User: The target is the bifunctional adenosylcobinamide kinase/adenosylcobinamide-phosphate guanylyltransferase of Peribacillus tepidiphilus, possibly one domain of it.

Target sequence: MITFVSGGARSGKSSLAEEWALNEFSVRNASGLFYIATSTYQTGTEMNERIRMHQQNRASHWVTIEEPFNLSKAIRDIPCKAVVLIDCLTVWVSNLLFAEHSSEKIQLELRQVFEWVKEKEMSLYLVSNDVNEGVPIKNALVERYIRELEKVHSYSILHSSTVVEVMGGFLFYWKRNGVYHHDVINTI

Starting minibinder: MKSKEEIVEKYLKRIEAAFEASGGSLSDAEKFREIFVELIKDARDPKVLGEVEKRFFKFLKENGISDEGLVYVQMLLKKAVLEVLR

A model of the two together, with the target as the first chain:
């Protein structure tokens, strides 16, 4: 089962994803509980705080993996039937673009992540930020980043069975357990 | 805060990218922009917004996107409307 969690930088999206992943690990006979951090210490202060919190939680079942680039290899090296949280796709795309990866290479890597998750019968939680915060540099680089991020989000959302948006502590489901929840703008 | 023009420009680029990534083919970029601008302009009138939104999704489906492919486009559209209303 794949769950996509979207929200702003301080929306509580990471905490929600962690809570859900931990609950699934506890209820399900999962082989392990893994947190994949895509941040480097020089690019993501909030993520660094979460990495430190996981490392300091001595009662935690979490295994922390720092992998800013090669998500497909990180997933491949995790045991079958694990619960995995990737935090976050926004930073991951930024890392790959700064390393001058092509769009084709980024998309191939993402597809391989989803293929490994299915093949290894994993549960995956994907966290991603709203582009409104953390938009890196204006000009042509910003346009490339936005375009690439929307491709990554579109693929991830299409292939997730649950898609949730966190807004001010409220949850809005776009998909839940493979069922499309069309909640149009007229509810505002 | 941001002007409506800034909101339109910001989200238009995002929605175009999401549409293309979800299988859409943007053969008429001017019409795409025109309908989106109308949608943002009418964001404060729920009855008119609903009708413009239906035309926008019909236009996108006619240009290659499926109902499931629309999910992320709808998420982005909601964000744009909420930012206008703020």
């Amino acid at each position: 089962m794949i769950t996509f969690v979207s929200g702003g930088a301080r929306s509580g999206k990471s905490s929600l994803a962690e809570e859900w992943a931990l609950n699934e690990f506890s209820v399900r006979n999962a082989s392990g509980l893994f947190y994949i951090a895509t941040s480097t210490y020089q690019t993501g202060t909030e993520m660094n705080e979460r990495i430190r919190m996981h490392q300091q939680n001595r009662a935690s079942h979490w295994v922390t993996i720092e992998e800013p680039f090669n998500l497909s290899k990180a997933i491949r090296d995790i045991p079958c039937k694990a619960v995995v949280l990737i935090d976050c796709l926004t930073v991951w795309v930024s890392n790959l673009l700064f390393a001058e990866h092509s769009s084709e290479k980024i998309q191939l890597e993402l597809r391989q992540v989803f293929e490994w998750v299915k093949e290894k019968e994993m549960s995956l939680y994907l966290v991603s930020n709203d582009v409104n915060e953390g938009v890196p540099i204006k000009n042509a680089l910003v346009e490339r980043y936005i375009r690439e991020l929307e491709k990554v989000h579109s693929y991830s959302i299409l292939h997730s069975s649950t898609v949730v948006e966190v807004m001010g502590g409220f949850l809005f489901y776009w998909k839940r357990n493979g069922v499309y929840h069309h909640d149009v703008i007229n509810t505002i | 805060m941001k002007s409506k023009e800034e909101i339109v420009e910001k989200y238009l680029k995002r929605i175009e990218a999401a549409f293309e990534a979800s299988g859409g083919s943007l053969s008429d970029a001017e019409k795409f922009r025109e309908i989106f601008v109308e949608l943002i302009k009418d964001a404060r009138d729920p009855k008119v917004l609903g009708e413009v939104e239906k035309r926008f999704f019909k236009f996108l489906k006619e240009n290659g996107i499926s109902d499931e492919g629309l999910v992320y486009v709808q998420m982005l559209l909601k964000k744009a409307v909420l930012e206008v209303l703020r």

Where do they meet?

Advisor: Binder helices 1 and 4 lie against the target helix running through Glu150 and Ile157. Helix 4 also reaches the target's strand residues around Trp174 and its C-terminal tail. All structures and binding outcomes here come from computation, not measurement.

User: Do A18L and K78D together push affinity up or down?

Advisor: Far down, by prediction, and no reliable binding pose emerges. The binder's Lys78 lies against target Phe172 and Trp174, and a short, charged aspartate probably covers those rings poorly. Leucine may also crowd the helix 1 contact at position 18, so neither substitution can be blamed alone.

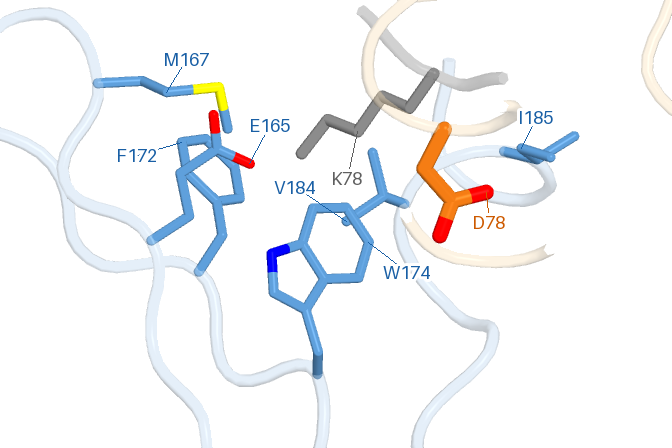
K78D near target Met167, Phe172 and Trp174, with the old side chain gray, the new one orange and target residues blue. These views use one predicted model apiece and draw its polar contacts as dashes; some don't hold up in repeat predictions, and the text doesn't count them.

User: If Q74R were made, would binding suffer?

Advisor: No, predicted binding improves. On helix 4, Gln74 touches target Trp174 and hydrogen-bonds to His182. Arginine keeps the Trp174 contact, rests against His182 and Val184, and hydrogen-bonds to the His182 backbone. Its length probably helps it engage the target's tail. Q74R enters the running best.

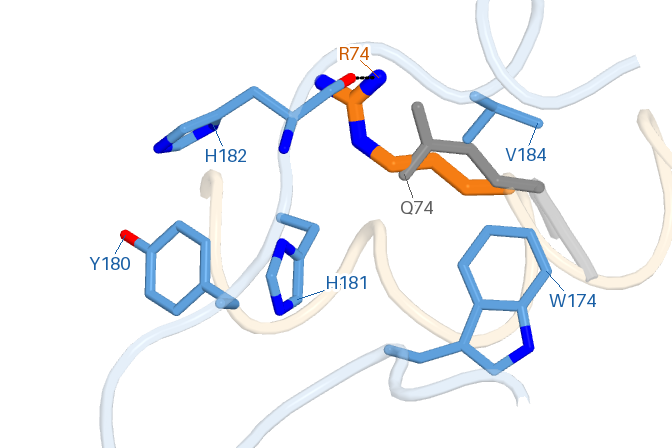
Q74R with target Trp174, His182 and Val184.

User: Would you expect D67G to destabilise the complex?

Advisor: Yes, it is predicted to be less stable, with its pose uncertain. The binder's Asp67 leans on target Tyr180. Glycine removes that side chain and may also loosen the start of helix 4.

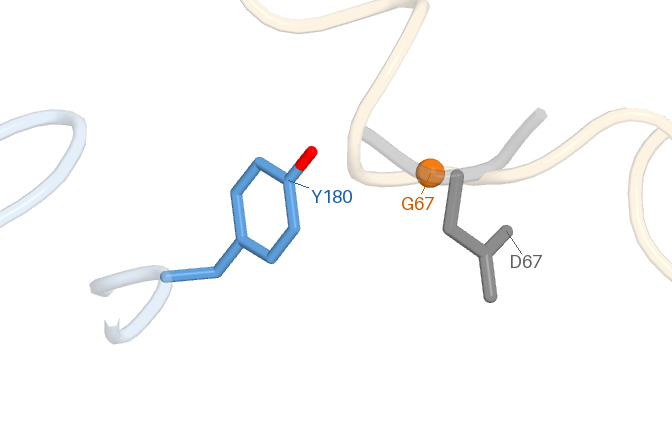
D67G beside target Tyr180.

User: Classify the variant with A18L and L76K as affinity-enhancing, affinity-reducing or neutral.

Advisor: Strongly affinity-reducing in the prediction, leaving no dependable pose. The binder's Ala18 and Leu76 only graze target Ser154 and Glu150, respectively, so lost contacts explain little. Both variants containing A18L fare badly, but neither isolates it.

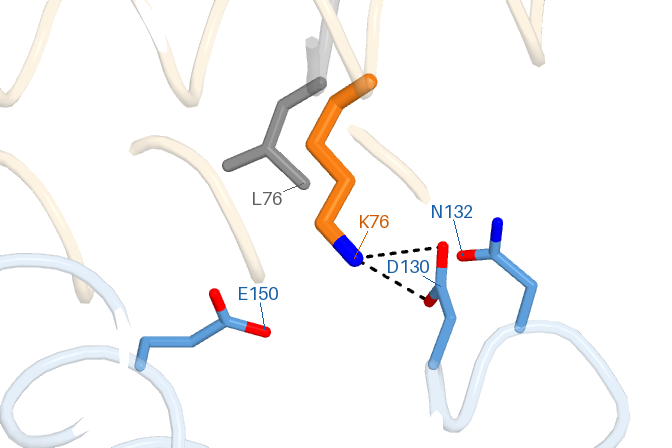
L76K near target Asp130, Asn132 and Glu150.

User: What is your opinion of R14K with S22H: affinity up or down?

Advisor: Sharply down, as modelled, with no clear placement on the target. Arg14 on helix 1 forms salt bridges with target Asp130 and Glu150. Lysine keeps the charge but may not span both acids. Histidine also adds bulk where the binder's Ser22 skims target Ser154, so either could be responsible.

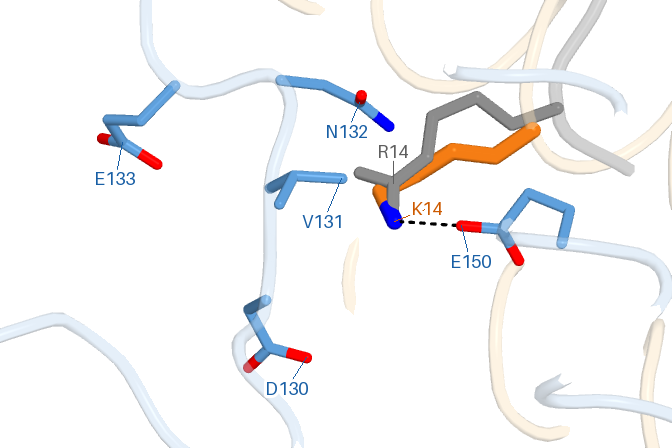
R14K with target Asp130 and Glu150.

User: Would binding suffer with E68Q?

Advisor: No, it is predicted to hold steady. Glu68 on helix 4 touches target Leu158 and Tyr180 and forms a salt bridge with Lys175. Glutamine gives up Leu158, keeps Tyr180 and hydrogen-bonds to Lys175, suggesting the charge is dispensable. The running best retains Glu68.

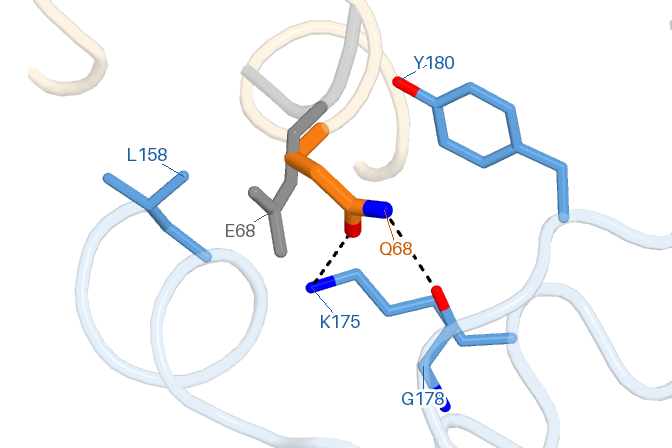
E68Q among target Leu158, Lys175 and Tyr180.

User: Would R74Y plus M75K destabilise the complex?

Advisor: Yes, severely, according to the prediction, which finds no convincing pose. Tyrosine replaces the arginine that reaches the backbone of target His182. Lysine brings charge where the binder's Met75 sits against hydrophobic target Ile157, Val163 and Trp174. Both are plausible causes.

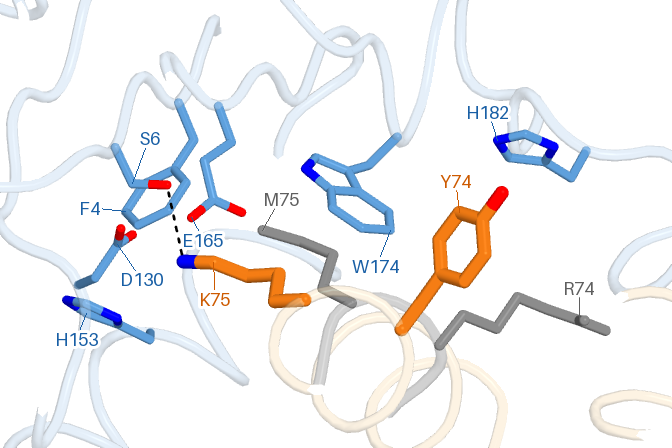
R74Y and M75K with target His153, Trp174 and His182.

User: How would you classify R74L with L76Y?

Advisor: As heavily affinity-reducing in the model, with the pose unresolved. Leucine's side chain cannot make Arg74's hydrogen bond to target His182. Tyrosine enlarges binder position 76, which only brushes target Glu150. Their effects cannot be separated.

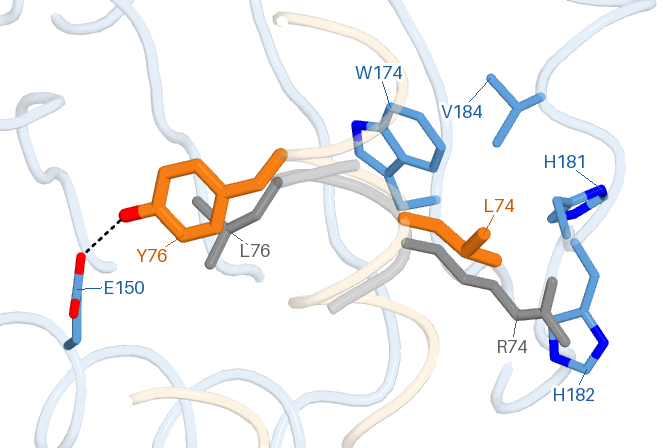
R74L and L76Y with target Glu150, Trp174 and His182.

User: Which way do L49W and E53D move affinity?

Advisor: Predicted affinity falls steeply, and no trustworthy pose remains. Leu49 and Glu53, on binder helix 3, both touch target Ile185. Tryptophan may be too large there, while aspartate shortens the side chain and keeps a negative charge that, in Glu53, sits near target Asp183.

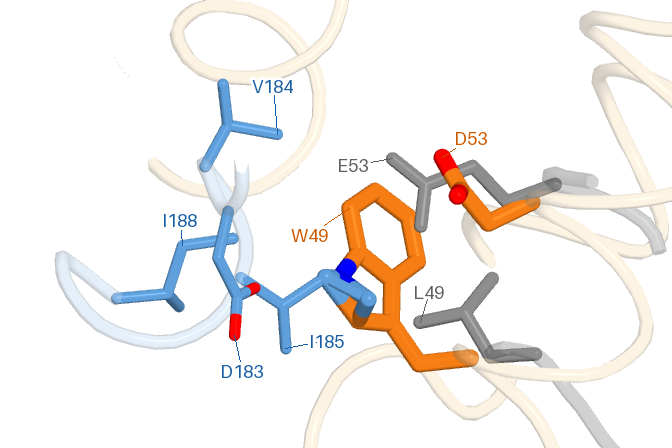
L49W and E53D near target Asp183 and Ile185.

User: If M75R were made alone, would binding suffer?

Advisor: Yes, predicted binding suffers badly, and the binder has no well-defined placement. Met75 fits against target Ile157, Val163 and Trp174, where burying arginine's charge is probably costly. That also fits the earlier variant with lysine here.

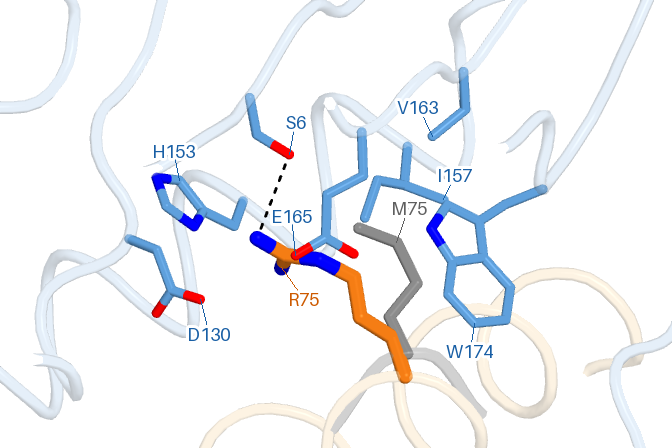
M75R among target Ile157, Val163 and Trp174.

User: Do you expect G69F to destabilise the complex?

Advisor: Yes, the modelled loss is large, with no credible pose. Gly69 on helix 4 makes only glancing contact with target Leu158. A phenyl ring may not fit, either against the target or within the binder.

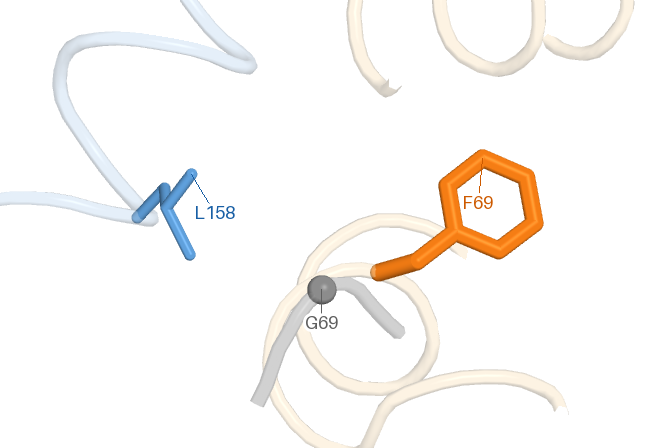
G69F beside target Leu158.

User: Is K2L with L77Y enhancing, reducing or neutral?

Advisor: Neutral, by prediction. In the binder's N-terminal loop, Leu2 keeps lysine's contact with target Gly134 and adds Pro136. Binder position 77 has no consistent target contact as either residue. Other contacts come and go, and neither substitution is kept.

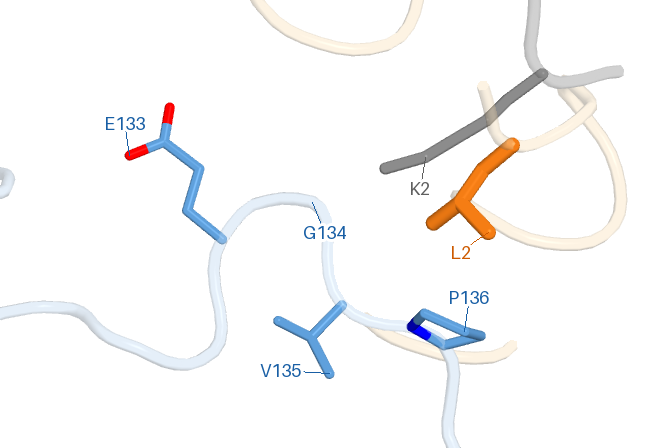
K2L beside target Gly134 and Pro136.

User: I'd welcome your opinion on whether Y72H pushes affinity up or down.

Advisor: Up, by a large predicted margin. Tyr72 on helix 4 lies against target Glu150, His153, Ser154 and Ile157, hydrogen-bonding to the first two. Histidine touches all four and keeps the Glu150 bond, but trades the His153 bond for bonds to Ser154's side chain and backbone. The binder's Ser22 also gains a bond to Ser154. The smaller ring probably suits this polar stretch better. Y72H joins Q74R in the running best.

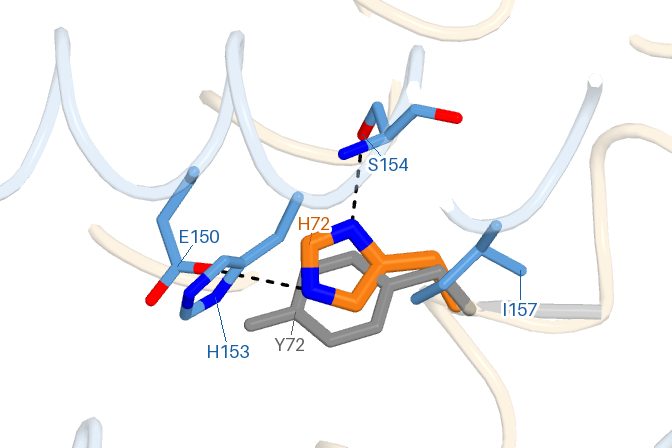
Y72H with target Glu150, His153, Ser154 and Ile157.

User: Would binding suffer if A21V and H72K were made together?

Advisor: No, it is predicted to improve, with a shifted pose. On helix 1, Ala21 touches target Lys151, and valine adds Arg147 and Glu150. Lys72 gives up target Ser154 but forms a salt bridge with Glu150 and a hydrogen bond to His153. The binder's Glu20 also pairs with target Arg147, while its Glu68 loses the bridge to Lys175. Both substitutions enter the running best, sharing the credit.

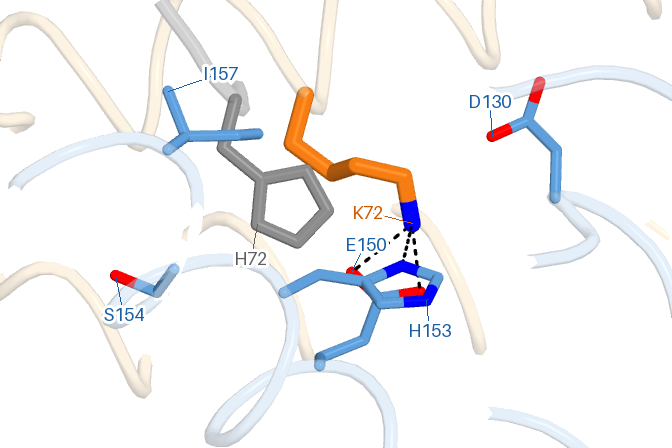
H72K with target Glu150, His153 and Ile157.

User: Would reverting with K72H, while keeping Val21, destabilise the complex?

Advisor: Yes, greatly, in the prediction. Histidine makes only a hydrogen bond to target Glu150 in place of the salt bridge, and loses the bond to His153. The pose shifts, moving Val21 off target Arg147 and Glu150 toward Ser154 and Tyr155. Since histidine does well alongside Ala21, binder positions 21 and 72 appear coupled, with valine relying on lysine. Lys72 stays.

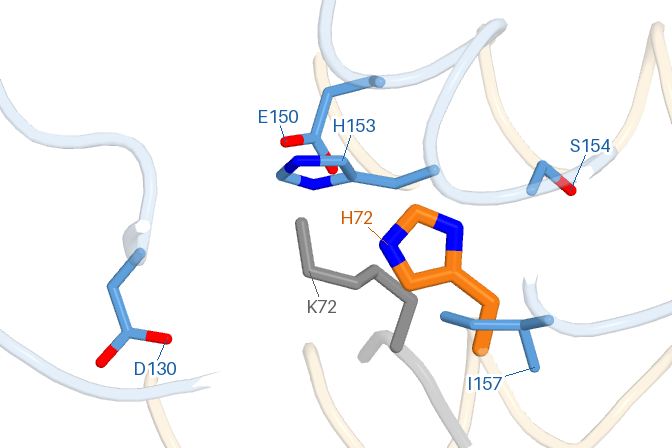
K72H with target Glu150, His153, Ser154 and Ile157.

User: How does E53K classify?

Advisor: As strongly affinity-reducing by prediction, without a reliable pose. Glu53 on helix 3 now has just a faint contact with target Asn186, which does not explain so large a loss.

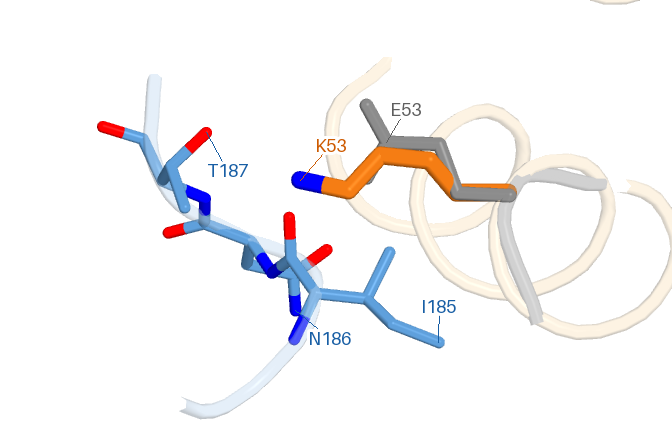
E53K laid onto the earlier design's pose, near target Ile185, Asn186 and Thr187.

User: Does E68Y send affinity up or down?

Advisor: Far down, as predicted. The binder's Glu68 now rests on target Ser154, Ile157 and Leu158, whereas tyrosine touches only Tyr180. Neighbouring binder residues Asp67 and Leu70 lose their contacts with the target's tail. Given that glutamine is tolerated in an earlier design, the ring's bulk seems a likelier cause than the missing charge.

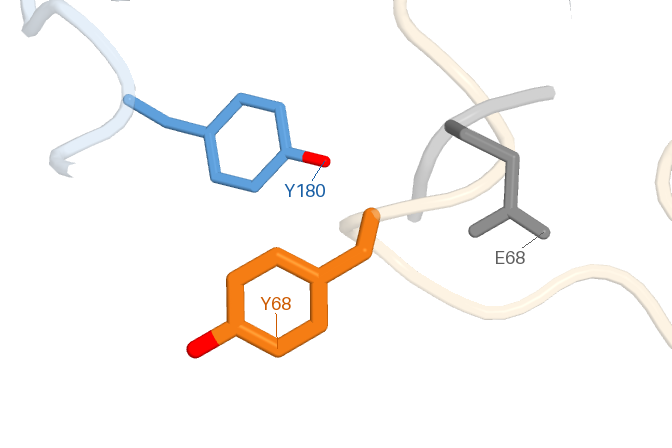
E68Y beside target Tyr180, with the old binder laid onto the new pose.

User: Which design comes out best overall?

Advisor: The one carrying A21V, Y72K and Q74R relative to the start. Its predicted binding is far better than the starting design's, and its interface is modelled with confidence.

Final sequence: MKSKEEIVEKYLKRIEAAFEVSGGSLSDAEKFREIFVELIKDARDPKVLGEVEKRFFKFLKENGISDEGLVKVRMLLKKAVLEVLR

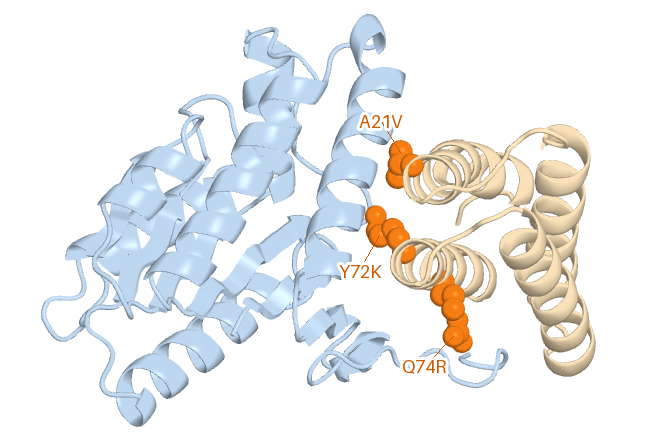
The final complex, with the target pale blue, the binder pale orange and side chains that differ from the start as orange spheres.

User: What does this target want from a binder?

Advisor: The predictions favor an interface carried by helix 4 and supported by helix 1. At binder position 72, they favor a side chain that bonds to target Glu150: histidine alongside Ala21 or, better, lysine alongside Val21. They favor arginine at 74, reaching past target Trp174 to the tail's backbone, and uncharged methionine at 75 against Trp174. Asp67 is worth keeping beside target Tyr180, and position 68 appears to suit glutamate or glutamine.

The best model also pairs the binder's Lys13, Arg14, Glu20 and Lys79 with target Glu143, Glu150, Arg147 and Asp130/Glu165, respectively. The binder's Lys78 and Leu82 cover target Met167 and Ile188. None of these is tested alone.

The predictions argue against positive charge at binder position 75, glycine at 67, large rings at 68 or 69, lysine at 53, and His72 combined with Val21. Substitutions at 14, 18, 22, 49, 76 and 78 fare badly only in pairs, so their individual costs remain uncertain.